The target was a DUF1330 domain-containing protein from Pseudomonadota.

Target sequence: MTQFIDPDREAFTAFKNLPRDVPVEMLNLLRLNESAAYEDGRVATGAEAYKAYGKASELIFKRVGGSIIWSGNPKLMLIGPADEFWDVAFIARYPTAGAFLEMVTDPDYQAIVYHRQAAVRTSRLIRMEAKDAGQGFG

Starting nanobody, numbered sequentially along the chain: EVQLVESGGGLVQPGRSLTLSCAASGSSIIGDSMGWYRQAPGKQRELVAAIALWYKFYADSVKGRFTISRDNAKNSIYLQMNSLRPEDTALYYCARESILRKEEHYWGQGTQVTVSS

Folding the sequences together gives this model.
């Protein structure tokens, strides 16, 4: 199974080339490891590692103006590949794309991002532009 | 004030190894794109390897032989150069570019690597 944990070079370059001074909503879908993949051999579940990441990153996330605007518990892949499922789903809003860049380049964030890397089996992180909710589909 | 100081160059025989170091002063290199460039006599400067937040890049001519790494605590990057060839002979430069601030491009003075019998 292909693992999507961190952005690759092309995706990160594309992100930087999009407008920086606009609000962004970052859609997160994560599938967690059963056992965390810490490089130092630390024993933990993927869920415990992800909780550690959430705790350690909270101040940094809030410092750049981030907020969680939607959360859900994935229960069933009604449409999708037979072996695909997600453990965690949420949308994080940043006041600007630059605020997201500030968070990920912050030395305090970089010191604790290894928890996420150990926790995540695979993920999707999608940069979205907010729009008003419509009355119908689309 | 940001400065980049390279070290570790020298004269070596083909097939041997060298480790280049680049120490950055001033602000933390976390969040910056850091890289090694080289310029051989009579040639244009070329990117050899780069390291950023989540990825590394290597020129095709050095893949499998060179390894870039970063030590955030020492505010330094390194280039491990194995199986050196005469065509690797060049002046090697450390470079730094801020992701957040486009006007922050910095170069070191360079360190000479010479590979010959």
């Amino acid at each position: 199974m292909t693992q999507f944990i961190d952005p690759d070079r092309e995706a990160f370059t594309a992100f930087k080339n999009l407008p920086r001074d606009v609000p962004v909503e970052m859609l997160n879908l994560l599938r967690l490891n059963e056992s965390a993949a810490y490089e130092d051999g630390r024993v933990a579940t993927g869920a415990e590692a992800y909780k550690a990441y959430g705790k350690a990153s909270e101040l940094i996330f809030k410092r750049v103006g981030g907020s969680i605007i939607w959360s859900g518990n994935p229960k069933l892949m009604l449409i999708g590949p037979a072996d695909e499922f997600w453990d965690v789903a949420f949308i994080a809003r940043y006041p600007t794309a630059g605020a997201f860049l500030e968070m990920v380049t912050d030395p305090d964030y970089q010191a604790i991002v290894y928890h996420r890397q150990a926790a995540v089996r695979t993920s999707r992180l999608i940069r979205m532009e907010a729009k008003d909710a419509g009355q119908g589909f689309g | 004030e940001v400065q980049l100081v390279e070290s570790g160059g020298g004269l070596v025989q083909p097939g041997r190894s060298l480790t280049l170091s680049c120490a950055a002063s001033g602000s933390s290199i976390i969040g910056d794109s850091m890289g090694w460039y080289r310029q051989a006599p009579g040639k244009q400067r070329e990117l050899v390897a780069a390291i950023a937040l989540w990825y590394k890049f290597y020129a095709d001519s050095v893949k499998g032989r060179f390894t870039i790494s970063r030590d955030n605590a020492k505010n330094s990057i390194y280039l491990q150069m194995n199986s050196l060839r005469p065509e690797d002979t060049a002046l090697y430069y450390c470079a730094r570019e801020s992701i957040l601030r486009k006007e922050e491009h910095y170069w070191g003075q360079g360190t000479q690597v010479t590979v010959s019998s």

All structures and effects on binding were computed rather than measured, and they may be mistaken.

Round 1 made the edit Y55K in the binder's CDR2 loop, and the predicted effect was negative. Y55 had rested against target residues R9 and F12, whereas the lysine variant could not be placed on the target with confidence. A positive charge may have been a poor neighbour for an arginine and a nonpolar ring, though there was no reliable structure to support that reading. The starting design remained the baseline, the best design so far and the one on which the next edit was made.

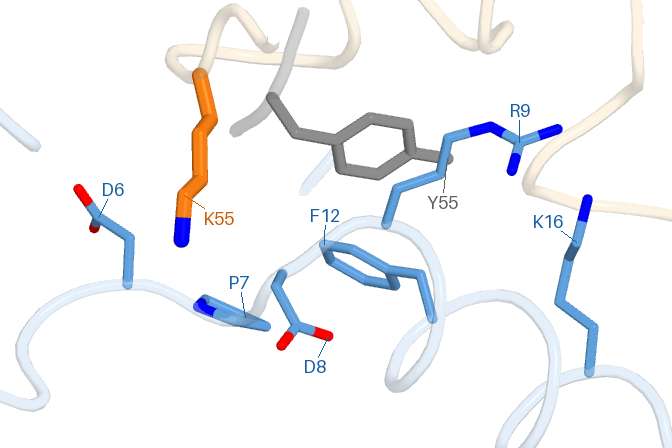
Y55K is shown near target R9 and F12, with the old side chain in gray, the new one in orange and the target's residues in blue. Only one of the repeated predictions is pictured each time, with dashes for its possible hydrogen bonds; only those that persist from model to model count as bonds in the text.

In round 2, I99F in CDR3 ranked lower than the baseline. The isoleucine had lain against target F12 while its backbone formed a hydrogen bond to target R20. With phenylalanine, the arrangement of the complex was uncertain. One possibility is that the larger, rigid ring did not fit the space that isoleucine had occupied.

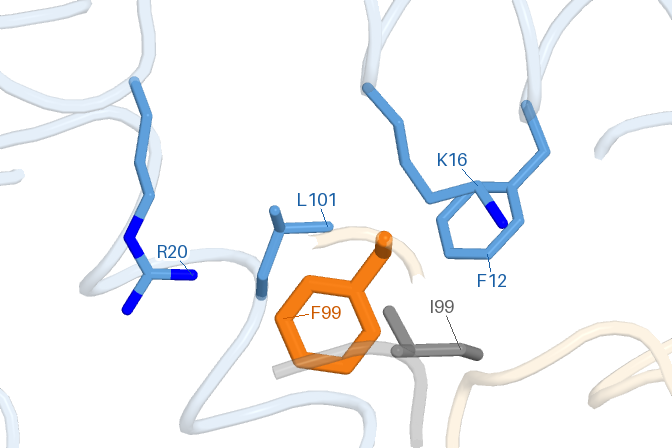
I99F is shown with target F12, K16, R20 and L101.

Round 3 introduced I30P in CDR1, and computed binding went down. I30 had made contact with target P107 and Q110, but no dependable model of the complex emerged for the variant. Proline both shortens the side chain and restricts the backbone, and either change could have unsettled the loop.

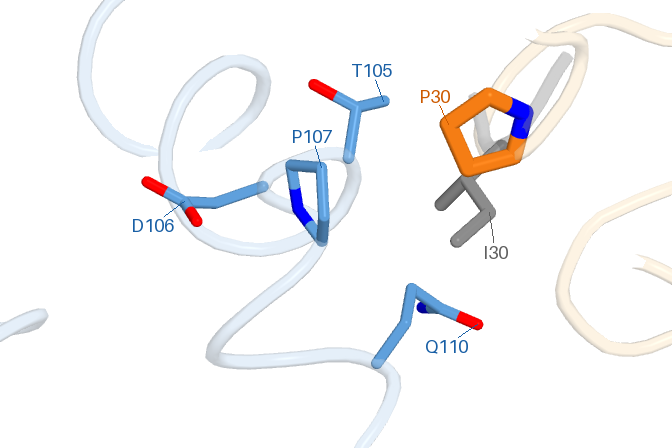
I30P is shown beside target P107 and Q110.

Round 4 tested Y55M in CDR2, which ranked far higher. Where tyrosine had touched target R9 and F12, methionine lay against D6, P7 and F12, and the binder shifted on the target. Two of its framework residues now engaged R9, Y37 through a hydrogen bond and L47 through packing, while the backbone of binder I30 gained a hydrogen bond to target Q110. Binder W54 gave up its packing against D6, P7 and F12.

The flexible, nonpolar methionine seems to have taken over that patch and let the nanobody settle differently, so the benefit probably extended beyond the edited side chain. Y55M was carried forward in the new baseline.

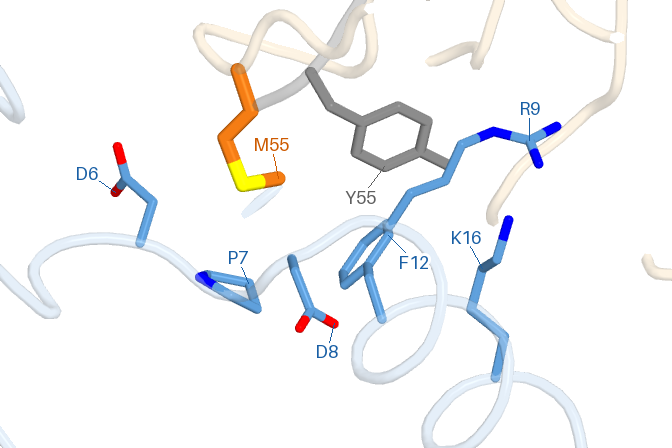
Y55M is shown with target D6, P7, R9 and F12.

With L100E in CDR3, round 5 sent computed binding sharply down. Leucine had fitted against L101, E102 and T105 on a target helix, with a backbone hydrogen bond to target R20. Glutamate merely grazed R20. Its charge was probably ill suited to a site flanked by a leucine and another glutamate.

Contacts changed elsewhere too. Binder S33 gained a hydrogen bond to target K16, and binder A52 and L53 met target F12, but M55 lost F12, and both the I30 hydrogen bond and the L53 packing with target Q110 disappeared.

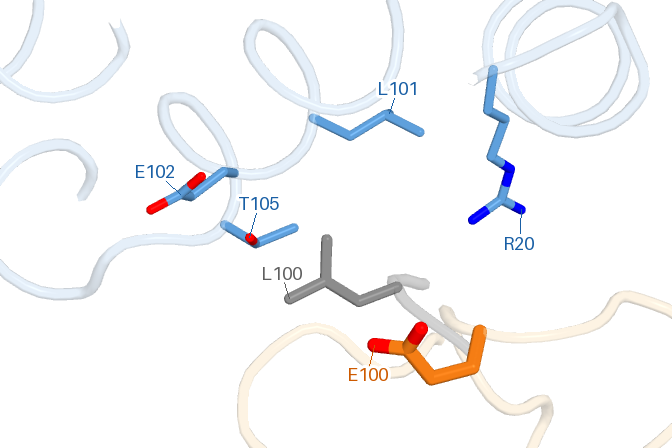
L100E is shown with target R20, L101, E102 and T105.

The edit in round 6 was L53V in CDR2, and its predicted effect was negative. Leucine had reached target V104, T105 and Q110, while the shorter valine kept only T105 and Q110. Binder W54 also lost its contact with Q110. New packing between binder A52 and target F12, and a salt bridge from binder E97 to target K16, were apparently not enough to compensate.

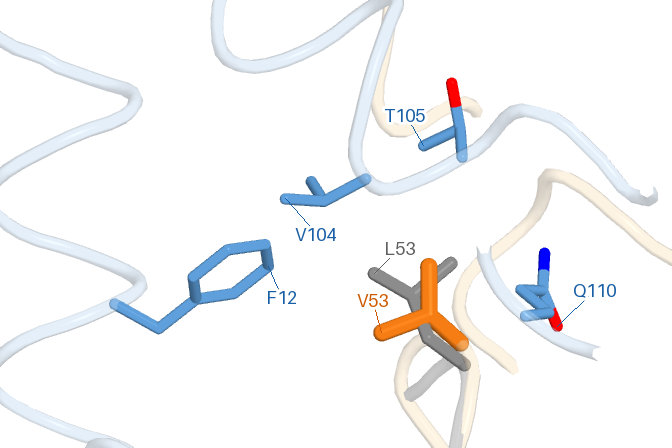
L53V is shown near target V104, T105 and Q110.

Round 7 tried L53I at the same position, and it too ranked lower. Isoleucine touched target V104, T105 and Q110 just as leucine had, so the contacts did not explain the result. Valine and isoleucine both branch next to the backbone, whereas leucine branches one carbon farther out, which suggests that shape mattered here as well as nonpolar character.

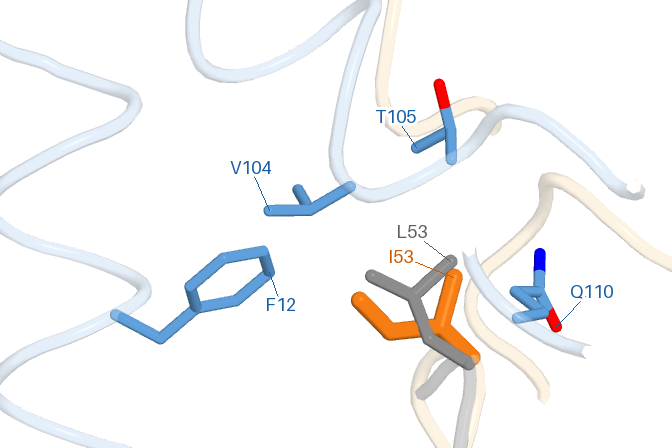
L53I is shown near target V104, T105 and Q110.

In round 8, M55F in CDR2 left computed binding essentially unchanged. Phenylalanine covered the same target residues as methionine, namely D6, P7 and F12. The site could therefore accommodate a ring, and the earlier disadvantage of tyrosine may have come from its polar hydroxyl group. The baseline kept M55.

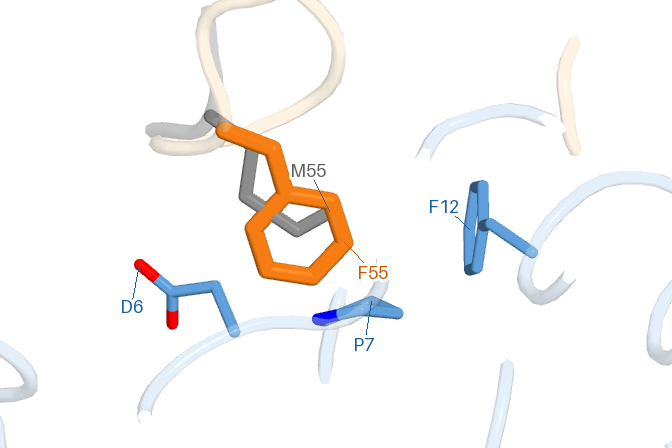
M55F is shown with target D6, P7 and F12.

Round 9 made the edit G31A in CDR1, and the predicted effect was positive. Glycine, which has no side chain, had only brushed target T105 and Q110. Alanine set a methyl group against T105. It plausibly filled a small gap beside the target helix, and it may also have made the loop less flexible. The baseline now carried G31A+Y55M.

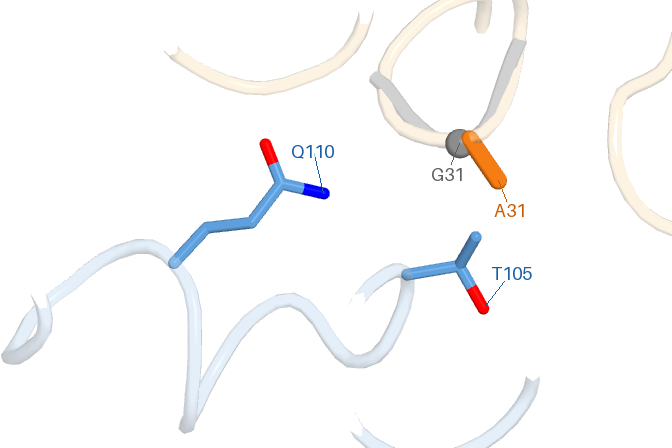
G31A is shown beside target T105 and Q110.

L100S, the CDR3 edit of round 10, ranked far lower than this baseline. Serine preserved the backbone hydrogen bond to target R20 but lost all of leucine's packing against target L101, E102 and T105. Because the hydrogen bond survived, the comparison pointed to the nonpolar side chain as a major part of this position's contribution.

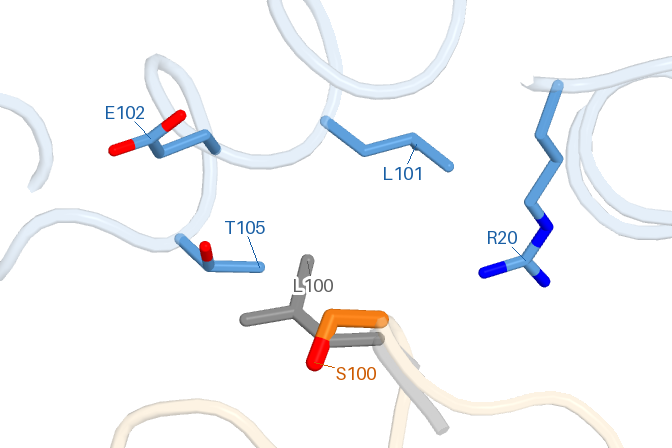
L100S is shown with target R20, L101, E102 and T105.

Round 11 introduced F57N in CDR2, and computed binding went down steeply. The phenylalanine had lain against target D8 and R9, whereas asparagine made only glancing contact with R9. Even charged residues offer surfaces for packing, and a broad aromatic ring probably covered them in a way that a small polar amide could not.

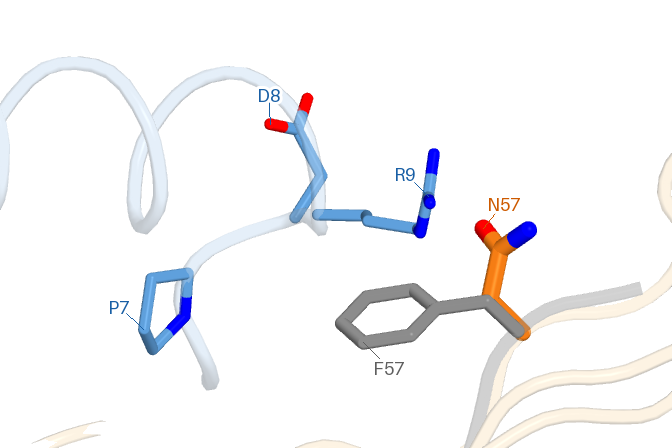
F57N is shown near target P7, D8 and R9.

For M55V in CDR2, tested in round 12, the predicted effect was strongly negative. Valine still touched target D6 but no longer reached P7 or F12, the nonpolar part of methionine's site. Taken with the lysine, tyrosine and phenylalanine variants, this suggested that position 55 needed both sufficient length and a nonpolar end.

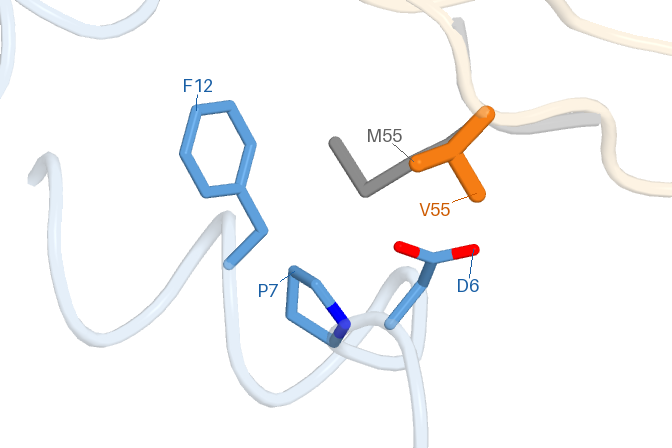
M55V is shown with target D6, P7 and F12.

Round 13 placed F57E in CDR2, and the variant ranked far lower. Glutamate stayed against target R9 and formed a salt bridge with it, but the ring's contact with target D8 was gone. Binder Y37 and L47 both lost their hold on R9, and binder I99 lost its backbone hydrogen bond to target R20. In exchange, binder L53 met target F12, W54 packed against target D6, and the backbone of S98 formed a hydrogen bond to target K16.

An attractive charge pair thus seemed unable to make up for the ring and the contacts around it. Both replacements for F57 lost D8, consistent with a need to span that residue and R9 together.

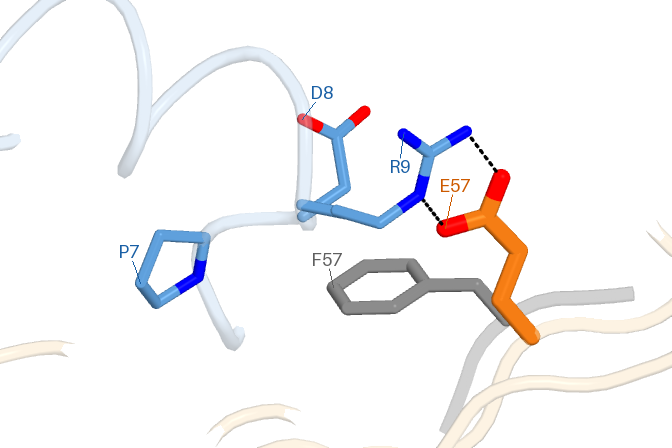
F57E is shown near target P7, D8 and R9.

In round 14, the predicted effect of K102E in the binder's CDR3 was neutral. Lysine had rested against target R20, bringing like charges close together. Glutamate kept the contact and turned it into a salt bridge, so the contacts alone did not account for the level result. Water may have screened the charges, as it often does at protein surfaces. K102 stayed in the baseline.

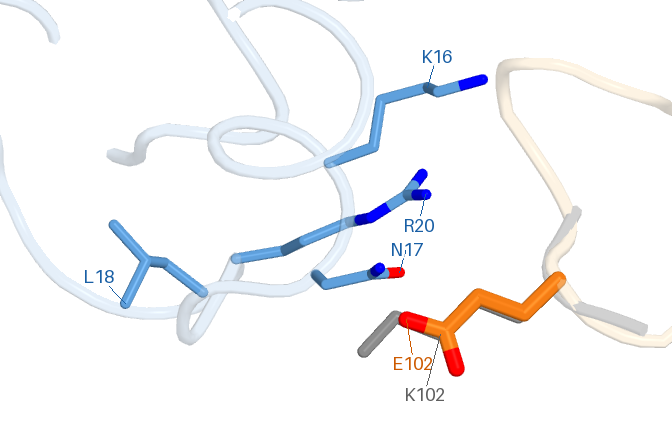
K102E is shown with target K16, N17, L18 and R20.

Round 15 tested L100Y in CDR3, and computed binding went far down. Tyrosine retained the backbone hydrogen bond to target R20 and the packing against target E102 and T105, and it added a hydrogen bond to T105. It did not, however, keep leucine's contact with target L101. Glutamate and serine had lost that contact too, which suggests that a close nonpolar fit against L101 was worth more than an added polar interaction.

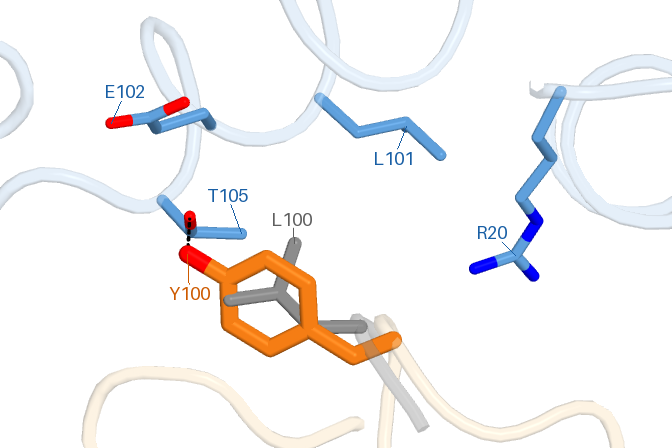
L100Y is shown with target R20, L101, E102 and T105.

In round 16, I30Q in CDR1 ranked lower. Glutamine still touched target P107 and kept the backbone hydrogen bond to target Q110, but it no longer packed against Q110 as isoleucine had. A compact, branched, nonpolar side chain probably matched this helix surface better than a flexible polar one.

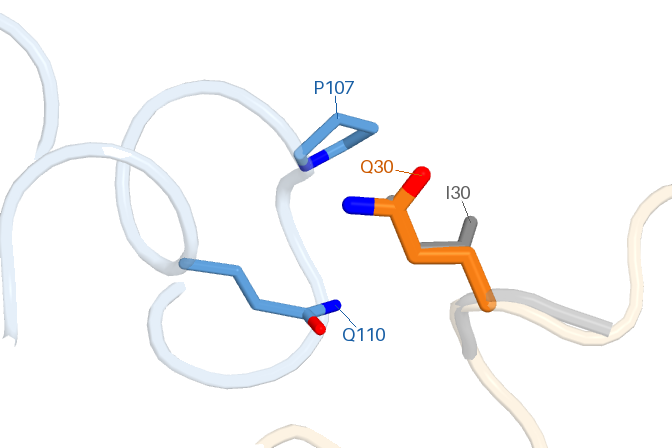
I30Q is shown beside target P107 and Q110.

The best design overall was G31A+Y55M, which ranked far higher than the starting nanobody and had a confidently predicted interface.

Final sequence: EVQLVESGGGLVQPGRSLTLSCAASGSSIIADSMGWYRQAPGKQRELVAAIALWMKFYADSVKGRFTISRDNAKNSIYLQMNSLRPEDTALYYCARESILRKEEHYWGQGTQVTVSS

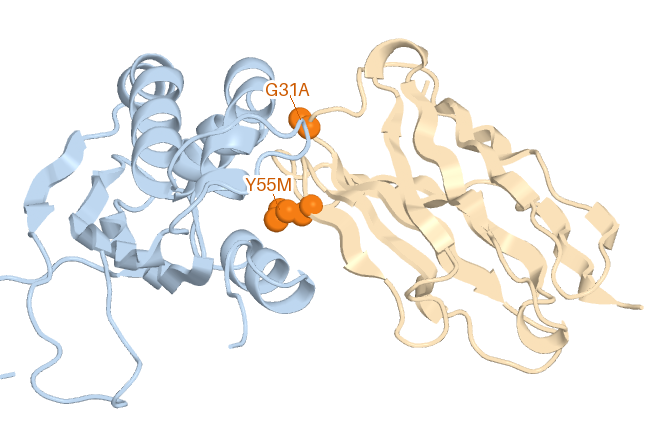
The whole final complex is shown with the target in pale blue, the binder in pale orange and the side chains changed by G31A+Y55M as orange spheres.

Against this target, the predictions favored well-fitted nonpolar side chains in all three binder loops. In CDR2, they preferred methionine or phenylalanine at position 55 to cover target D6, P7 and F12, phenylalanine at 57 across D8 and R9, and leucine at 53 against V104, T105 and Q110. In CDR3, they preferred leucine at 100 against target L101, E102 and T105, and isoleucine at 99 against F12 and T105, with both backbones hydrogen bonded to R20. In CDR1, isoleucine at 30 suited target P107 and Q110, and alanine at 31 suited T105.

Several unedited binder residues completed the modelled interface, although their importance was not tested. W54 formed a hydrogen bond to target D6 and lay against V104, Y109, Q110 and V113. In the framework, Y37 and L47 engaged target R9, and R70 formed a hydrogen bond to target Q110.

The predictions argued most strongly against polar or charged replacements at binder positions 57 and 100, including tyrosine at 100, and against a short side chain at 55. They also disfavored lysine or tyrosine at 55, branching next to the backbone at 53, phenylalanine at 99, and proline or glutamine at 30. New salt bridges to the target's arginines brought no predicted gain, and the designs that ranked highest were those that preserved or extended close nonpolar packing.